The target is the addiction module toxin RelE from Gammaproteobacteria.

Target sequence: MNITYSENRHLRKFFHLHMQYQAVIYQDVRERLSYLIINRSDKIKTARQFRCGGLKIYEYKIVAAKDAVFRLAYTYFNDIINVIYISQTIIKHQFCKLLEKTDLVD

Starting nanobody, numbered sequentially along the chain: QWQLVESGGGLVQAGGSLRLSCTASGFPVRYYPTGWYRQTAGNEREWVAFIKLFDDTSYADSVKGRFTISRDNAKNTVYLQMNSLKPEDTAVYYCAAIEGPGNDYSWGQGTPVTVSS

Structure prediction before any mutation:
Amino acid sequence: MNITYSENRHLRKFFHLHMQYQAVIYQDVRERLSYLIINRSDKIKTARQFRCGGLKIYEYKIVAAKDAVFRLAYTYFNDIINVIYISQTIIKHQFCKLLEKTDLVD
Amino acid sequence: QWQLVESGGGLVQAGGSLRLSCTASGFPVRYYPTGWYRQTAGNEREWVAFIKLFDDTSYADSVKGRFTISRDNAKNTVYLQMNSLKPEDTAVYYCAAIEGPGNDYSWGQGTPVTVSS
Repeated sequence: MNITYSENRHLRKFFHLHMQYQAVIYQDVRERLSYLIINRSDKIKTARQFRCGGLKIYEYKIVAAKDAVFRLAYTYFNDIINVIYISQTIIKHQFCKLLEKTDLVD
Repeated sequence: QWQLVESGGGLVQAGGSLRLSCTASGFPVRYYPTGWYRQTAGNEREWVAFIKLFDDTSYADSVKGRFTISRDNAKNTVYLQMNSLKPEDTAVYYCAAIEGPGNDYSWGQGTPVTVSS
């Protein structure tokens, strides 16, 4: 499973402000999200009907530390997980509203 | 096992330049914030510069405009170009990688830099 990050201003800003969580987030995507996609596809959730570059946007929640929880948007195609957006806003409805306002959503 | 190996330290006159290198093994520098701290005798380590995802960089105020951090992902190496060096830049320079929150860092052995007047 290959991990890529879409270079965009939202991810750049997030990791600029939260660089202490960059490693843990990468590890969770590589290990836990990859496991869910391969073995628990029933747990995979879409971000409403949104698409990025014609691909469905999925989302999941990451617990990076006791007091650090994030929600992450990604696309998945051809064994590539492409991370496009991360937010401290963890309530799914509010997260999707933020995501919809970005230039990442078709 | 993670390892960080610094090189490029030495003696240089004030106004001069040095380039430090930090070669990492066991993790990709592309996805782990990596950078530099420095330390003088009897003092705590002082943050200097970090490079993050997408080559996003941050610098301590004392080095802005004089130092440039960069990265070569293919060589798994982070560089610190130090220009316009001052005697107060004299320190042991440590490469550091952030493994997690709470100052969970991997450290190199350090490379001494001496700036003479």

Nothing here is measured: every structure and every effect on binding is a prediction.

Is the Y31L+P33G variant a poorer binder of RelE than its parent, the starting design? Yes, it is predicted to be far poorer. In the binder's CDR1, Tyr31 lies against the target's Tyr5 and Tyr26 and hydrogen-bonds to the backbone of Ile3, while Pro33 rests on the target's Met19 and Gln22. The variant cannot be placed reliably. Leucine lacks the ring and hydroxyl, and glycine may loosen the loop, so either change could be responsible.

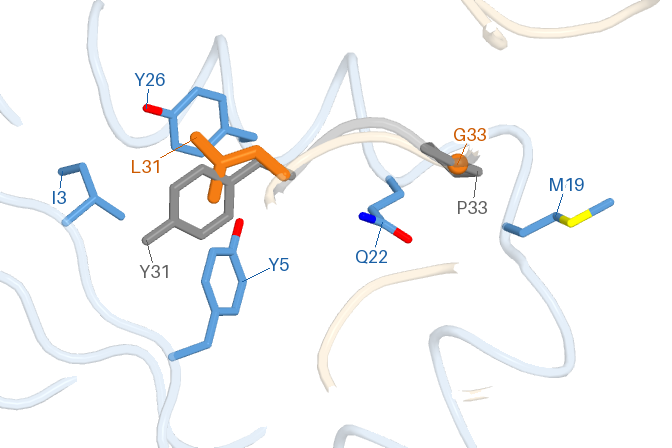
Y31L+P33G laid onto the parent's pose, with old side chains gray, new ones orange, and the target's Ile3, Tyr5, Met19, Gln22 and Tyr26 blue. These views use one predicted model apiece and draw its polar contacts as dashes; some don't hold up in repeat predictions, and the text doesn't count them.

Does the R30S+F54L variant retain less affinity than the parent? Yes, it is predicted to retain much less. The binder's Arg30 only grazes the target's Gln22, but Phe54 in CDR2 nestles among the target's Tyr5, Ser6, Glu7, Leu11 and Arg12. No dependable bound structure emerges. Losing that ring is the likelier cause, although this step does not separate the changes.

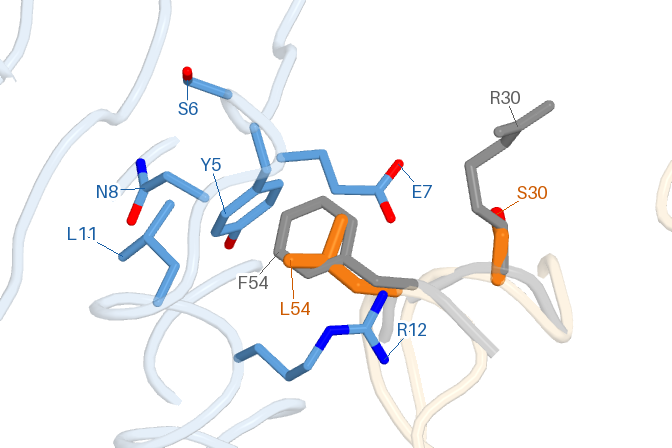
R30S+F54L laid onto the parent's pose, near the target's Tyr5, Glu7, Leu11 and Arg12.

In what direction, if any, would F54I move binding? Steeply downward, by prediction. Isoleucine keeps the position hydrophobic, yet the binder no longer has a clear placement on the target. We can infer that the surface between the target's Tyr5 and Arg12 needs the broad, flat shape of a ring, which a branched chain cannot supply.

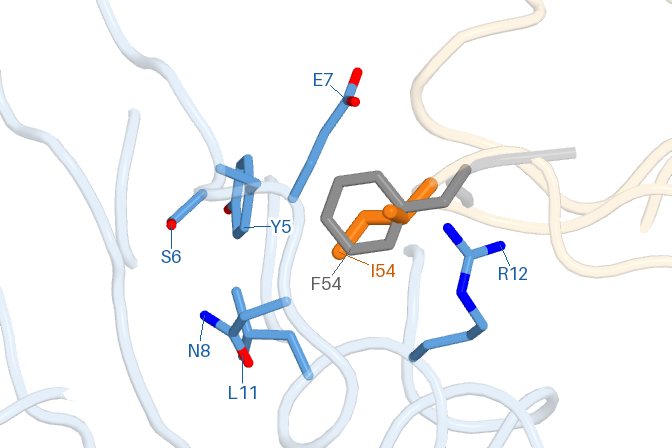
F54I beside the target's Tyr5, Ser6, Glu7, Leu11 and Arg12.

Say we engineer F50P into the binder: gain, loss, or no real change? A predicted loss. Phe50 in CDR2 leans on the target's Met19, and proline still touches that residue, so the contacts alone do not explain the result. Proline may cover the methionine less well, or disturb the binder strand that leads into the loop.

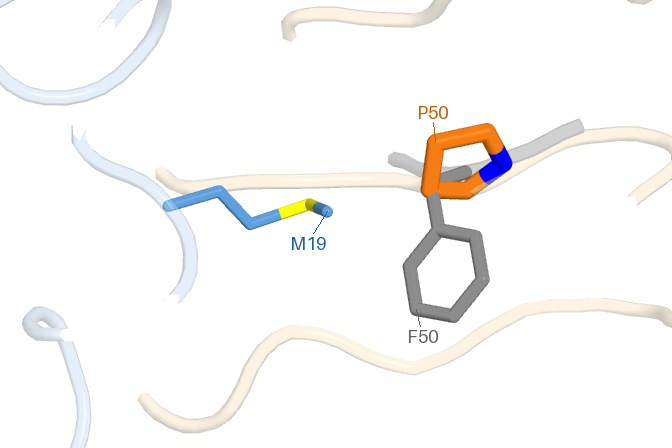
F50P beside the target's Met19.

Is the K52T+F54N variant a poorer binder than the parent? Yes, a much poorer one in the prediction. The binder's Lys52 lies along the target's Met19 and hydrogen-bonds to His16. Threonine has less reach, and asparagine puts a small polar amide in place of the Phe54 ring. The new contacts are too uncertain to read, and either CDR2 change may contribute.

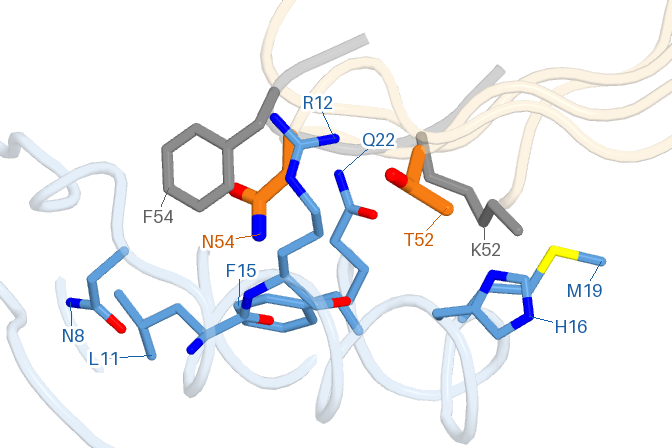
K52T+F54N laid onto the parent's pose, near the target's Leu11, Arg12, Phe15, His16 and Met19.

Does the F54Y variant retain less affinity than the parent? Yes, its computed affinity is far lower. The ring that meets the target's Tyr5, Leu11 and Arg12 is preserved, and only a hydroxyl is added, yet no convincing complex forms. Perhaps there is no room at the ring's tip, or the hydroxyl would be buried without a partner.

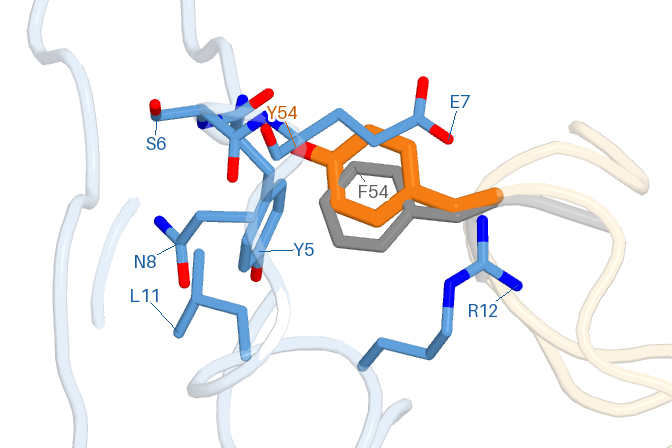
F54Y laid onto the parent's pose, among the target's Tyr5, Glu7, Asn8, Leu11 and Arg12.

Which way, if any, would F50E+F54H move binding? It is predicted to move far downward. Glutamate brings a charge to where the binder's Phe50 meets the target's nonpolar Met19, and histidine offers a smaller, more polar ring to the patch around the target's Leu11. Both plausibly weaken hydrophobic contact, though the variant's position on RelE is unresolved.

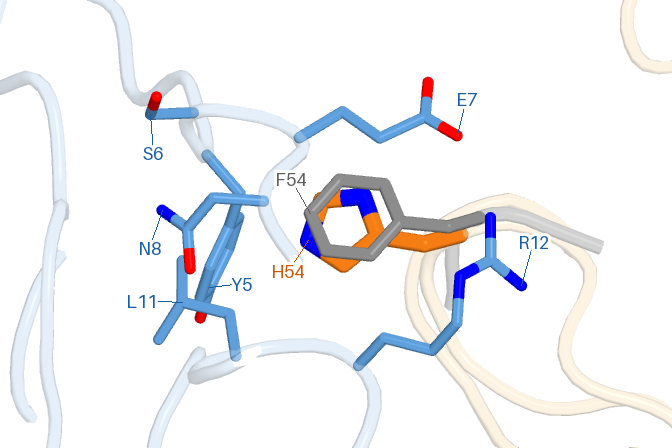
F54H laid onto the parent's pose, near the target's Tyr5, Ser6, Leu11 and Arg12.

Say we introduce R30L+G100D: gain, loss, or no real change? A large predicted loss. The binder's Arg30 just brushes the target's Gln22, and Gly100 in CDR3 skims the target's Gln20 and Val24. Such light contacts do not explain why the variant has no reliable fit. Glycine may matter for its small size or backbone freedom, but the arginine change cannot be excluded.

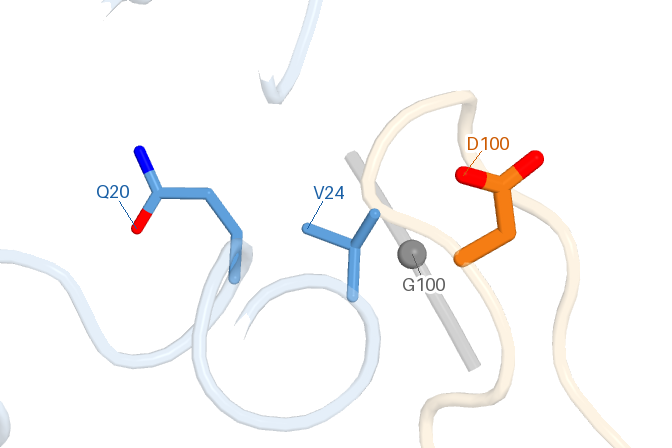
G100D beside the target's Gln20 and Val24.

Is the F50V+F54L variant a poorer binder than the parent? Yes, it is expected to be far poorer. The CDR2 rings that face the target's Met19 and the patch around its Tyr5 both become smaller aliphatic groups, and no trustworthy complex results. This agrees with F54I in suggesting that hydrophobicity alone is insufficient at position 54, though Val50 may add to the loss.

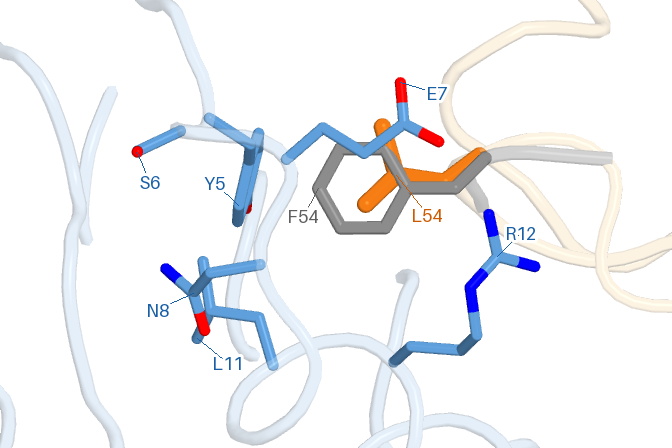
F54L laid onto the parent's pose, beside the target's Tyr5, Glu7, Leu11 and Arg12.

Does the P33L variant retain less affinity than the parent? Yes, far less, as modelled. The binder's Pro33 fits against the target's Met19 and Gln22, whereas the leucine variant finds no settled arrangement. Leucine extends farther from the backbone, so a reasonable inference is that it crowds this part of the target.

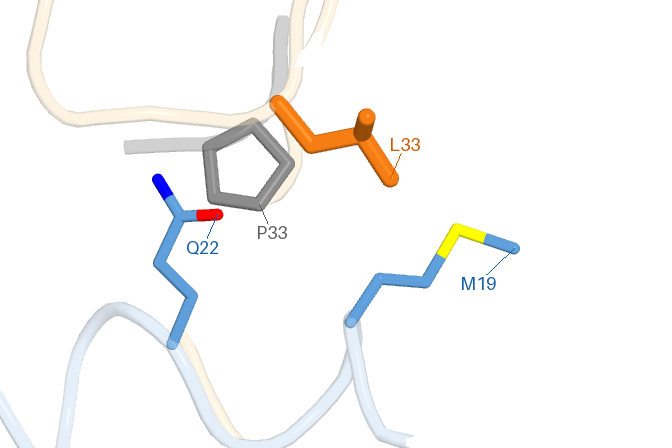
P33L beside the target's Met19 and Gln22.

In what direction, if any, would P28D+G102D move binding? Upward, by prediction, and this variant becomes the parent. Neither position 28 in CDR1 nor position 102 in CDR3 keeps a steady contact with RelE, before or after, and the binder's Lys52 even loses its hydrogen bond to the target's His16. The contacts therefore do not explain the gain. One or both aspartates might act through loop shape or overall charge.

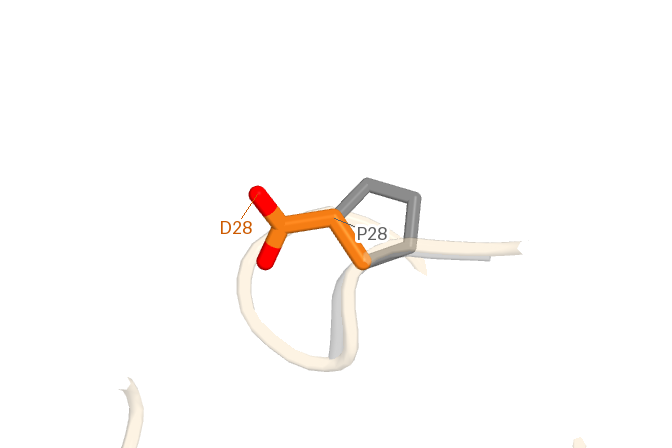
P28D, with no target residue close enough to be drawn.

Say we engineer P33V into this parent: gain, loss, or no real change? A predicted gain, and the change is carried forward. Valine touches the target's Met19 and Gln22 just as proline does, and the bond from the binder's Lys52 to the target's His16 returns. Set beside P33L, this suggests room for a compact nonpolar group, but not for a longer one.

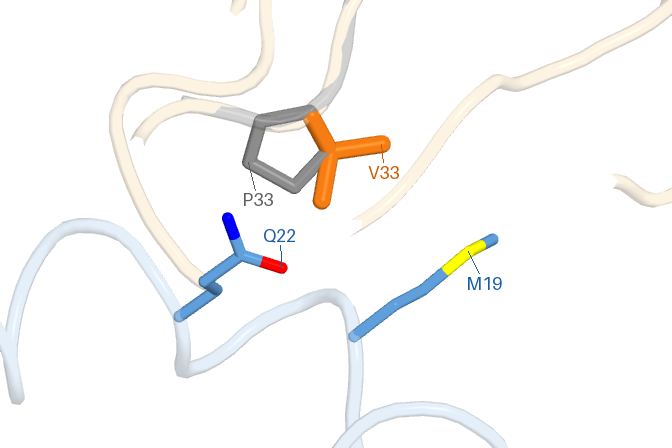
P33V beside the target's Met19 and Gln22.

Is the Y31S+G100F variant a poorer binder than the parent? Yes, it is computed to be much poorer. Serine is too small to replace the binder's Tyr31 against the target's Tyr5 and Tyr26, while phenylalanine adds bulk where Gly100 lightly meets the target's Gln20. With both changed and no dependable structure, we cannot tell lost aromatic contact from new crowding.

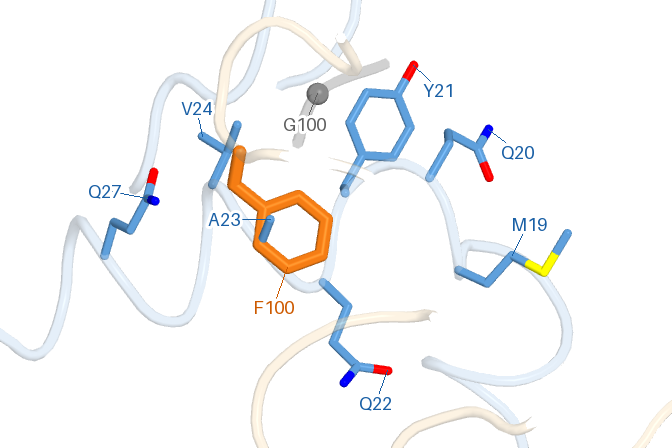
G100F laid onto the parent's pose, near the target's Gln20, Tyr21, Ala23 and Val24.

Does the K52A+E99I variant retain less affinity than the parent? No, it is predicted to hold more, and both changes are kept. The binder's Ala52 still touches the target's Met19 but gives up lysine's hydrogen bond to His16, so that bond appears dispensable. Ile99 in CDR3, like the glutamate before it, only grazes the target's Ala23 and Val24. Elsewhere, the binder's Tyr31 regains its bond to the backbone of the target's Ile3, which is absent in the parent. Shedding charges beside nonpolar surface may make burial easier, but neither change can be credited alone.

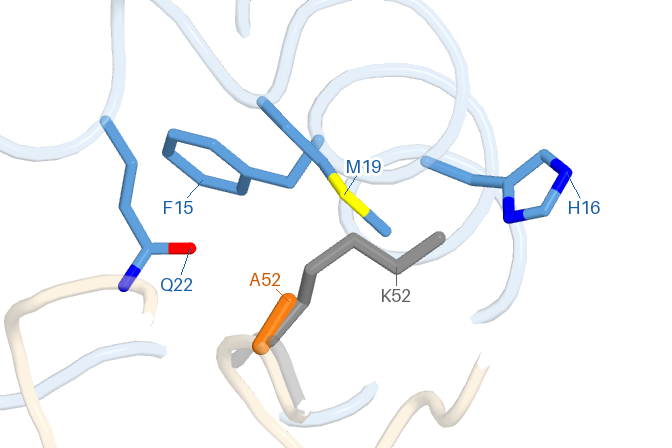
K52A near the target's Phe15, His16, Met19 and Gln22.

Which way, if any, would Y32S+D56Y move binding? Sharply downward, in the prediction. The binder's Tyr32 lies on the target's Ala23 and Tyr26 and hydrogen-bonds to Gln27, while Asp56 in CDR2 bonds to the target's His16. Serine probably cannot span the first gap, and tyrosine is a bulky substitute for a short carboxylate. The variant has no clear binding geometry, and the cause could lie at either site.

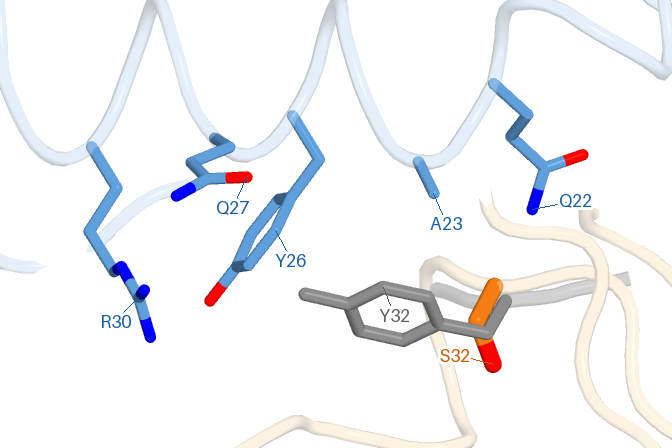
Y32S near the target's Ala23, Tyr26 and Gln27.

Say we introduce F54W+G100F: gain, loss, or no real change? A large computed loss. The binder's Trp54 keeps contact with the target's Tyr5, Glu7, Leu11 and Arg12, leaves Ser6 and reaches Phe15. Phe100 now rests on the target's Val24, but the binder's Ala52 parts from the target's Met19. The larger rings may prop the surfaces apart, so new contacts need not mean a better fit.

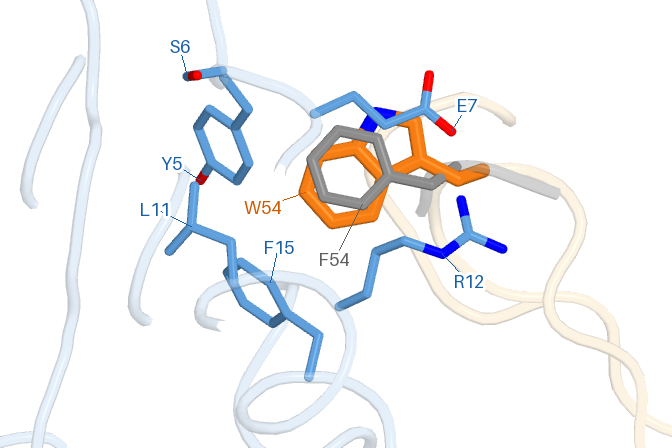
F54W among the target's Tyr5, Ser6, Glu7, Leu11, Arg12 and Phe15.

Is the F50Y+F54Q variant a poorer binder than the parent? Yes, far poorer by prediction. In this parent Phe50 has no lasting contact with RelE, whereas Phe54 still covers the patch from the target's Tyr5 to Arg12. The variant cannot be positioned with any certainty. Exchanging that ring for a flexible polar glutamine is the more probable cause, though it is not isolated here.

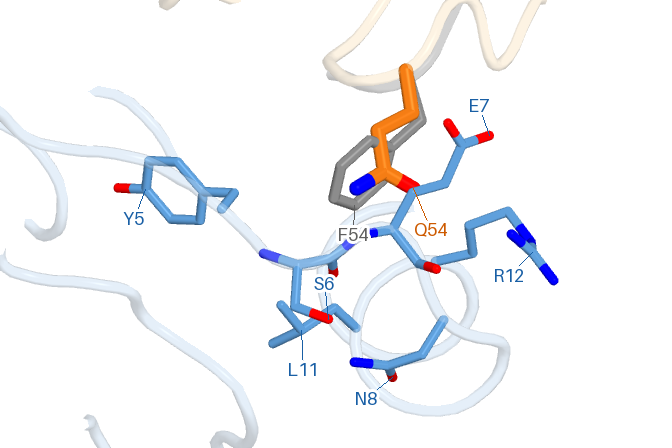
F54Q laid onto the parent's pose, near the target's Tyr5, Glu7, Leu11 and Arg12.

Does the R30K+F54Y variant retain less affinity than the parent? Yes, it is expected to retain much less. Lysine preserves the charge of the binder's Arg30, at the fringe near the target's Gln22, and tyrosine preserves the ring facing the target's Leu11. Even so, no reliable complex emerges. Since F54Y alone does comparable harm to the starting design, the hydroxyl is probably explanation enough.

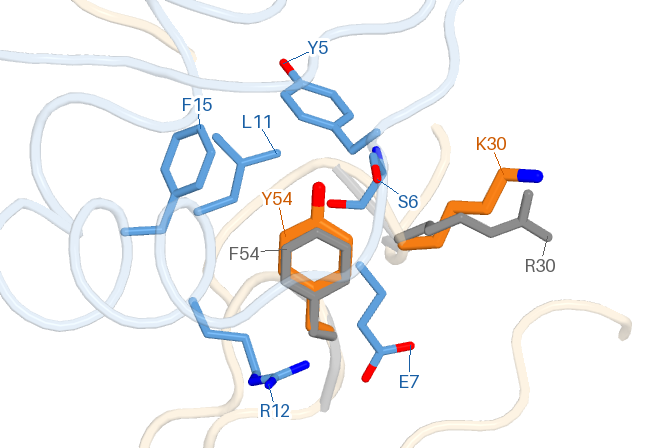
R30K+F54Y laid onto the parent's pose, near the target's Tyr5, Leu11, Arg12 and Phe15.

In what direction, if any, would Y31V+F54N move binding? Far downward, as computed. The binder's Tyr31 and Phe54 both press on the target's Tyr5, and Tyr31 also bonds to the backbone of the target's Ile3. Valine's side chain cannot make that bond, and neither replacement has a ring. The variant's placement is uncertain, plausibly because both loops lose their hold on the same target strand.

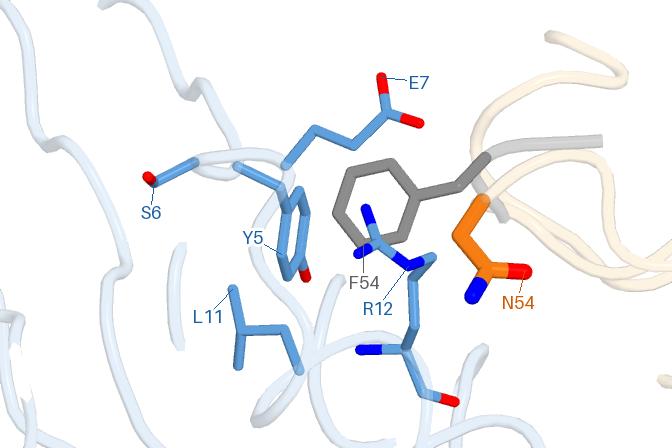
F54N laid onto the parent's pose, beside the target's Tyr5, Ser6, Glu7, Leu11 and Arg12.

The best design carries P28D+P33V+K52A+E99I+G102D. It is predicted to bind far better than the starting nanobody, and its interface is modelled with confidence.

Final sequence: QWQLVESGGGLVQAGGSLRLSCTASGFDVRYYVTGWYRQTAGNEREWVAFIALFDDTSYADSVKGRFTISRDNAKNTVYLQMNSLKPEDTAVYYCAAIIGPDNDYSWGQGTPVTVSS

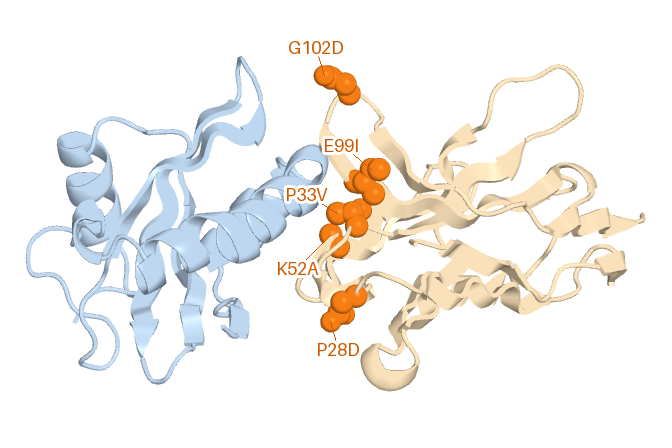
The whole final complex, with the target pale blue, the binder pale orange, and side chains that differ from the start as orange spheres.

So what does RelE want from a binder? The predictions favor an interface carried mainly by CDR1 and CDR2, and most clearly a phenylalanine at position 54, set between the target's Tyr5 and the helix bearing Leu11 and Arg12. Isoleucine and tyrosine each cause a large predicted loss on their own, and every paired change that removes Phe54 also fares badly.

They also favor keeping Tyr31 and Tyr32, which combine ring contact on the target's Tyr26 with hydrogen bonds to its Ile3 backbone and Gln27, respectively, and keeping Asp56 opposite the target's His16. That evidence comes only from paired changes. The binder's Leu53, on the target's Tyr5 and Phe15, and Pro101, on the target's Tyr21, complete the modelled interface but are untested.

Around the target's Met19, the predictions favor compact nonpolar side chains: valine at binder position 33, and alanine at 52 when accompanied by Ile99. The Asp28 and Asp102 pair is favored for reasons the contacts do not reveal. The predictions argue against leucine at 33, proline at 50 and, less certainly, replacing Gly100, and most consistently against altering the ring of Phe54.